Q: The target is a polymerase nucleotidyl transferase domain-containing protein from Gammaproteobacteria: MNETNDSNISISPREHAIVRDILKKYIAQYDVWAFGSRVKGPHKPYSDLDLVVMSNQPLEIGVYSDLVDAFTESDLPWKVDIVDWSTTSATFRDIILQRRCLIQKGNEPISKVDLK

The starting binder is a nanobody: DVQLVESGGGLVQPGGSLRLSCAASGFTFSSYNMGWFRQAPGKEREFIGAIRGGSGSTYYAISERGRFTISRDNSKNTLYLQMNSLRPEDTAVYYCAAKKQQYGSLKFSLLYDYWGQGTLVTVSS

Where do they meet?

A: Every structure and outcome here is computed, and none is measured. Numbering runs sequentially along each chain, without an antibody scheme. The site combines an acidic patch (Asp48, Asp50, Asp81), a hydrophobic surface (Phe35, Val83, Phe92) and a region around Ile61, Tyr64, Asp84 and Thr87. The binder's CDR3 loop supplies most contacts, helped by CDR2 and the framework.

Q: What does Y103L/G104Q/L110W do in CDR3?

A: Binder Tyr103 lies against target Pro58, Ile61 and Tyr64 and hydrogen-bonds to Asp84 and the Leu59 backbone. Gly104's backbone bonds to target Tyr64, and Leu110 touches target Thr91 and Phe92. Predicted binding falls far below the start. No reliable pose emerges, and no single swap can be blamed.

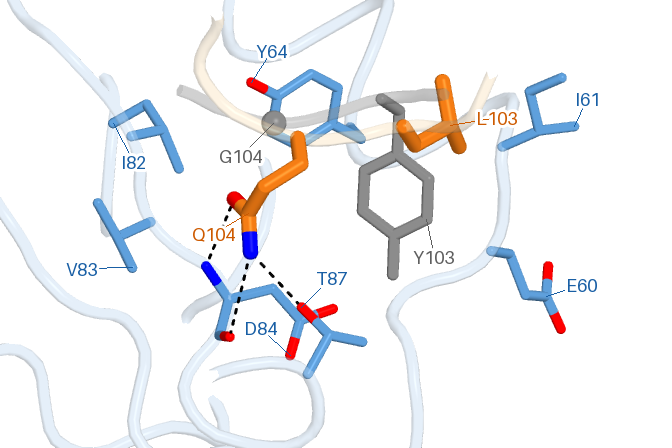
Y103L and G104Q near target Ile61, Tyr64 and Asp84, with old side chains gray, new ones orange and target residues blue. In every panel, a dashed line is a polar contact in that particular model; the discussion ignores those that don't recur across predictions.

Q: And Y103L alone?

A: This replaces only the ring and hydroxyl reaching target Tyr64, Leu59 and Asp84. The calculation strongly disfavors it against the start and cannot place the binder confidently. Leucine's side chain cannot hydrogen-bond, so hydrophobicity alone is probably insufficient here.

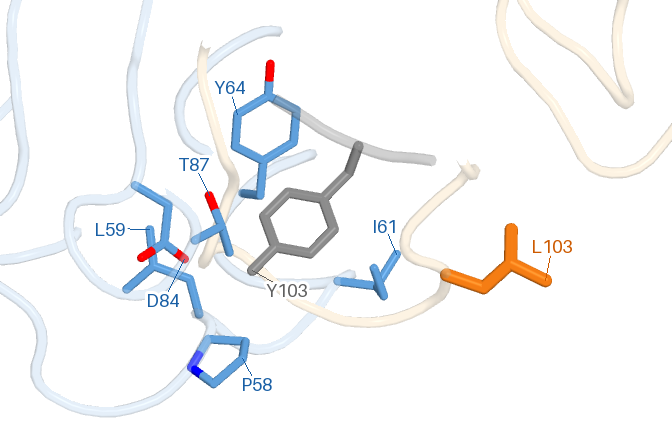
Y103L laid onto the earlier pose, beside target Leu59, Tyr64 and Asp84.

Q: What about Y103V/S105M?

A: Besides Tyr103, this changes binder Ser105, which hydrogen-bonds to target Asp81 and pairs backbones with Ile82. The modelled interface deteriorates sharply from the start, leaving no dependable arrangement. Losing both hydroxyls may be responsible.

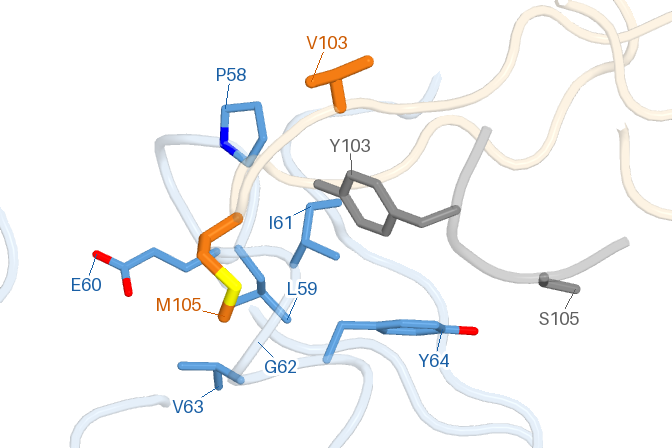
Y103V/S105M laid onto the earlier pose, with target Leu59, Ile61 and Tyr64.

Q: How does G104K/S105R/L111F fare?

A: Binder Gly104 and Ser105 bond to target Tyr64, Asp81 and Ile82, while Leu111 rests against target Thr88 and Phe92. The variant is predicted to diminish binding greatly relative to the start. Its placement is uncertain, but long side chains may crowd a closely fitting loop.

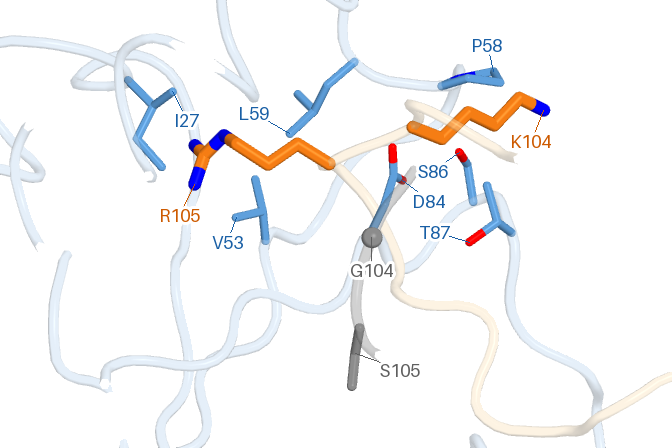
G104K and S105R laid onto the earlier pose, near target Leu59, Asp84 and Thr87.

Q: What happens with K107Y/L110A?

A: Binder Lys107 forms salt bridges with target Asp48 and Asp50, and Leu110 covers target Thr91 and Phe92. Predicted binding is much reduced, so the start remains the best design so far. No convincing pose forms, plausibly because a complementary charge and hydrophobic coverage disappear together.

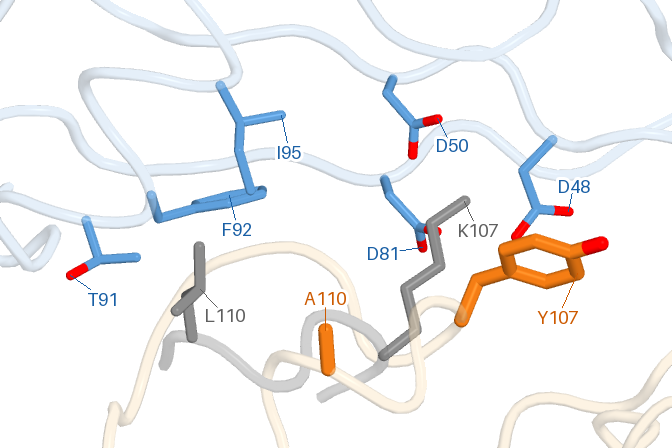
K107Y/L110A with target Asp48, Asp50, Thr91 and Phe92.

Q: And Q101Y/L110H?

A: Binder Gln101 touches target Thr87, and Leu110 sits against the target helix bearing Thr91 and Phe92. The modelled interface improves, and both swaps carry forward. Tyr101 keeps target Thr87, reaches Pro58 and hydrogen-bonds to Asp84, while His110 retains the helix contacts and adds Ile95. Either extension could explain the gain.

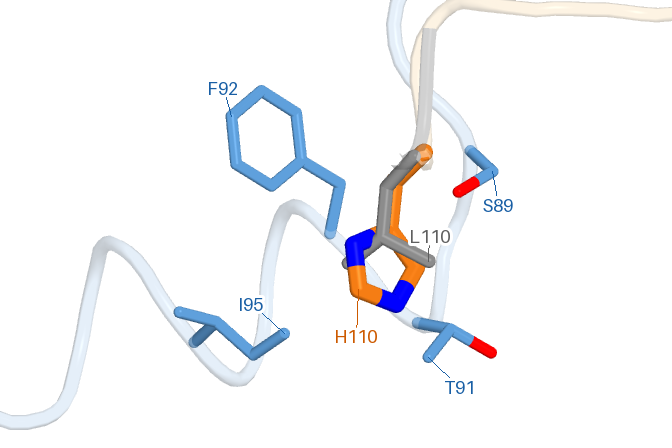
L110H beside target Thr91, Phe92 and Ile95.

Q: What does H110W do from there?

A: Binder His110 spans target Thr91, Phe92 and Ile95. Tryptophan is heavily disfavored by the calculation, so histidine stays. The binder has no settled position; since leucine and histidine both fit, the double ring is probably too large.

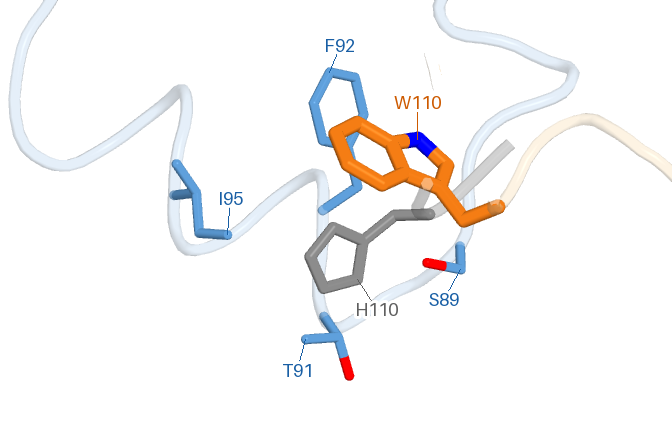
H110W beside target Thr91, Phe92 and Ile95.

Q: What about G104T?

A: Binder Gly104 offers only its backbone bond to target Tyr64. Threonine is predicted to boost binding and joins the best design so far. It preserves that bond and adds hydrogen bonds to target Thr87 and the Asp84 backbone, suggesting that a small polar side chain suits this space. Elsewhere, binder Gln102 takes over Tyr101's contact with Thr87, Ser105 meets target Val83, and Tyr60's backbone bonds to target Lys79.

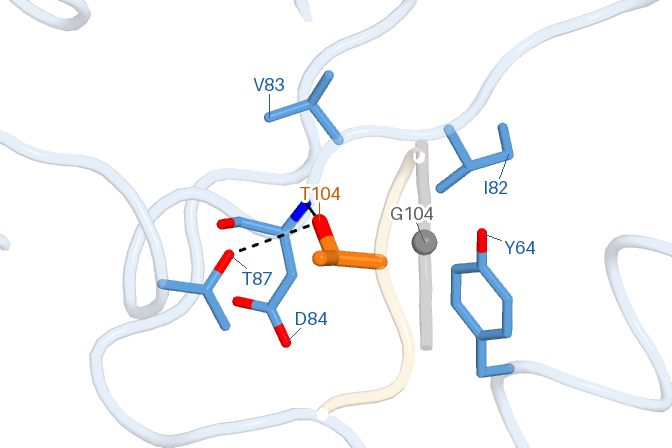
G104T among target Tyr64, Asp84 and Thr87.

Q: How does R52G/Q102P/S105G compare?

A: Binder Arg52, in CDR2, hydrogen-bonds to target Tyr64; Gln102 touches target Thr87; and Ser105 follows the target strand from Asp81 to Val83. Predicted binding drops steeply, and the swaps are discarded. There is no trustworthy pose, but lost hydrogen bonds and altered loop flexibility are possible causes.

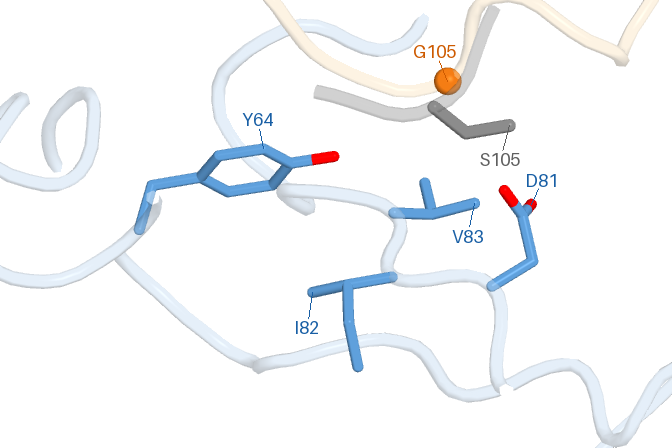
S105G laid onto the earlier pose, along target Asp81, Ile82 and Val83.

Q: And F108A?

A: Binder Phe108 nestles among target Phe35, Asp50, Val83 and Phe92. With alanine, the modelled interface deteriorates severely, so phenylalanine stays. The binder cannot be placed reliably, probably because a methyl group leaves this largely hydrophobic surface uncovered.

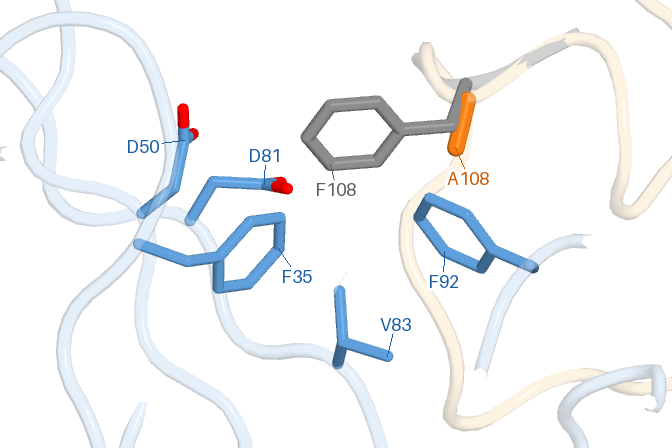
F108A laid onto the earlier pose, facing target Phe35, Val83 and Phe92.

Q: What comes of Y103I/K107L/L111S?

A: Binder Tyr103 now touches target Ile61 and Tyr64, Lys107 engages the acidic patch, and Leu111 meets target Thr88 and Phe92. The calculation strongly favors the best design so far over this variant. Its contacts are unresolved; losing the ring, the charge or the leucine's packing could each matter.

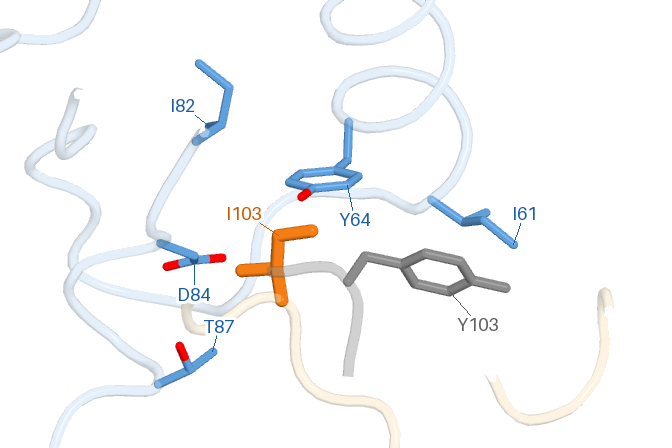
Y103I laid onto the earlier pose, near target Ile61 and Tyr64.

Q: What about S105D/F108R?

A: Binder Ser105 bonds to target Asp81, and Phe108 covers the hydrophobic surface. Predicted binding is greatly reduced, and neither swap is kept. No clear pose results. The new aspartate may repel Asp81, and arginine's charge may be costly to bury.

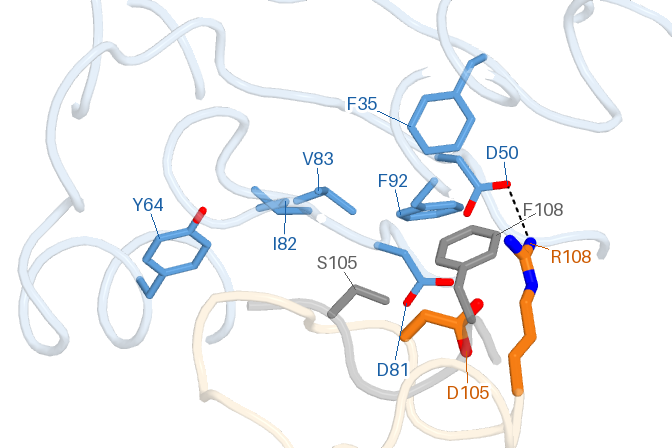
S105D/F108R with target Phe35, Asp81, Val83 and Phe92.

Q: How does K100L/K107R/H110L fare?

A: Binder Lys100 has no lasting target contact, Lys107 pairs with target Asp48 and Asp50, and His110 now touches target Phe92 and Ile95. The variant is predicted to diminish binding and is set aside. Arg107 adds a salt bridge to target Asp81, but Leu110 reaches only Phe92, and binder Thr104 loses target Thr87. Those losses may outweigh the extra bridge, though no swap is isolated.

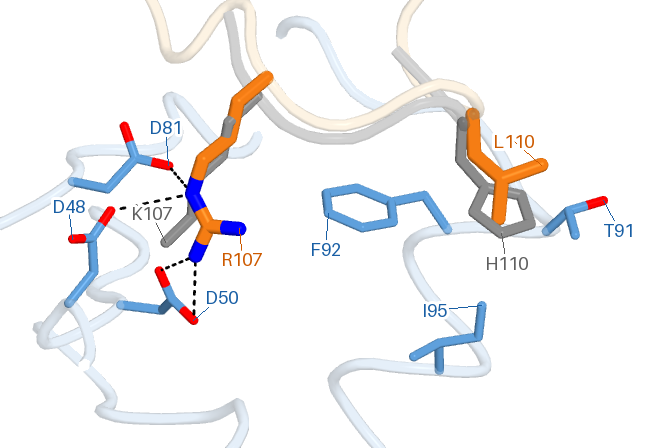
K107R and H110L with target Asp48, Asp50, Asp81 and Phe92.

Q: And K99Q/Y103N/H110L?

A: Binder Lys99 grazes target Thr87, Tyr103 leans on target Ile61 and Tyr64, and His110 meets target Phe92 and Ile95. Predicted binding is improved, making this the best design so far. Gln99 makes no persistent contact, Leu110 covers target Thr91 and Phe92, and Asn103 keeps tyrosine's contacts while restoring the bond to the target Leu59 backbone. Binder Arg52 also settles against Tyr64, and Tyr101 regains Thr87 from Gln102. Asparagine may supply a polar group that leucine, valine and isoleucine lack, but the gain belongs to the combination.

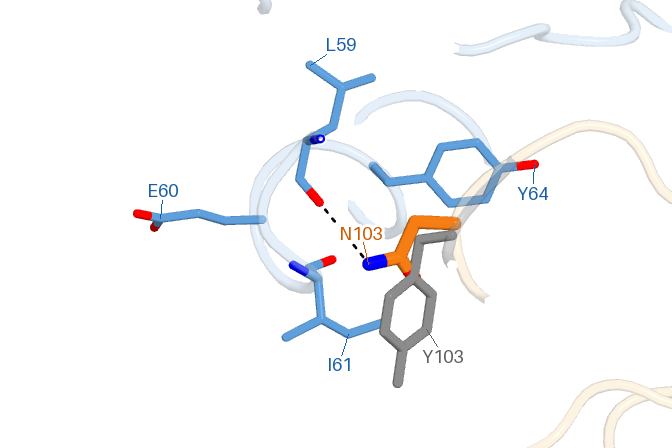
Y103N beside target Leu59, Ile61 and Tyr64.

Q: What does F108H do?

A: Binder Phe108 contacts target Phe35, Val83 and Phe92. The modelled interface deteriorates greatly, and the swap is dropped. His108 hydrogen-bonds to target Asp81 and retains Phe92 but loses Phe35 and Val83. Neighboring contacts shift too, with binder Asn103 losing target Leu59 and Ile61. Together with alanine and arginine, this suggests a need for a large nonpolar side chain.

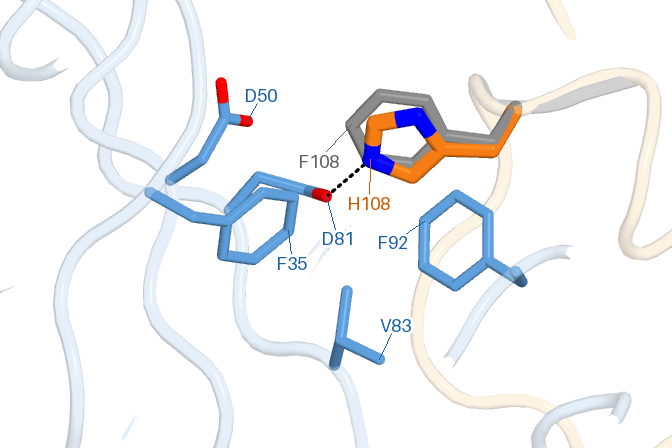
F108H among target Phe35, Asp81, Val83 and Phe92.

Q: Which design is best overall?

A: The calculation favors K99Q/Q101Y/Y103N/G104T, by a wide margin over the start, with position 110 back at leucine: DVQLVESGGGLVQPGGSLRLSCAASGFTFSSYNMGWFRQAPGKEREFIGAIRGGSGSTYYAISERGRFTISRDNSKNTLYLQMNSLRPEDTAVYYCAAQKYQNTSLKFSLLYDYWGQGTLVTVSS

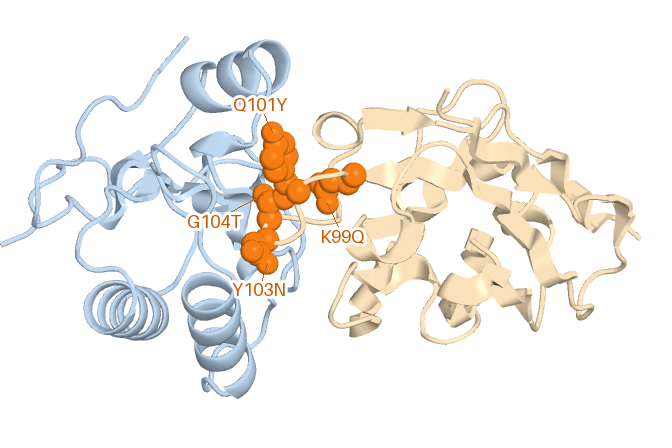
The final complex, with the target pale blue, the binder pale orange and side chains differing from the start as orange spheres.

Q: What does this target want from a binder?

A: The predictions favor a CDR3 that matches each patch. Binder Phe108 covers target Phe35, Val83 and Phe92, supported by Leu111 and a medium-sized leucine or histidine at 110. Binder Lys107 complements target Asp48 and Asp50, while small polar Thr104 and Ser105 hydrogen-bond along the strand from Asp81 to Asp84. Position 103 appears to suit asparagine or tyrosine, which can both pack and hydrogen-bond. Tyr101 and Gln99 are favored only within combinations. Outside CDR3, binder Arg52, Tyr59 and Ile62 meet target Tyr64, Asp48 and Tyr46, respectively.

Single swaps argue against leucine at 103, alanine or histidine at 108, and tryptophan at 110. Less conclusively, because the swaps come together, the predictions also disfavor valine or isoleucine at 103, long or charged side chains at 104 and 105, and removing the positive charge at 107.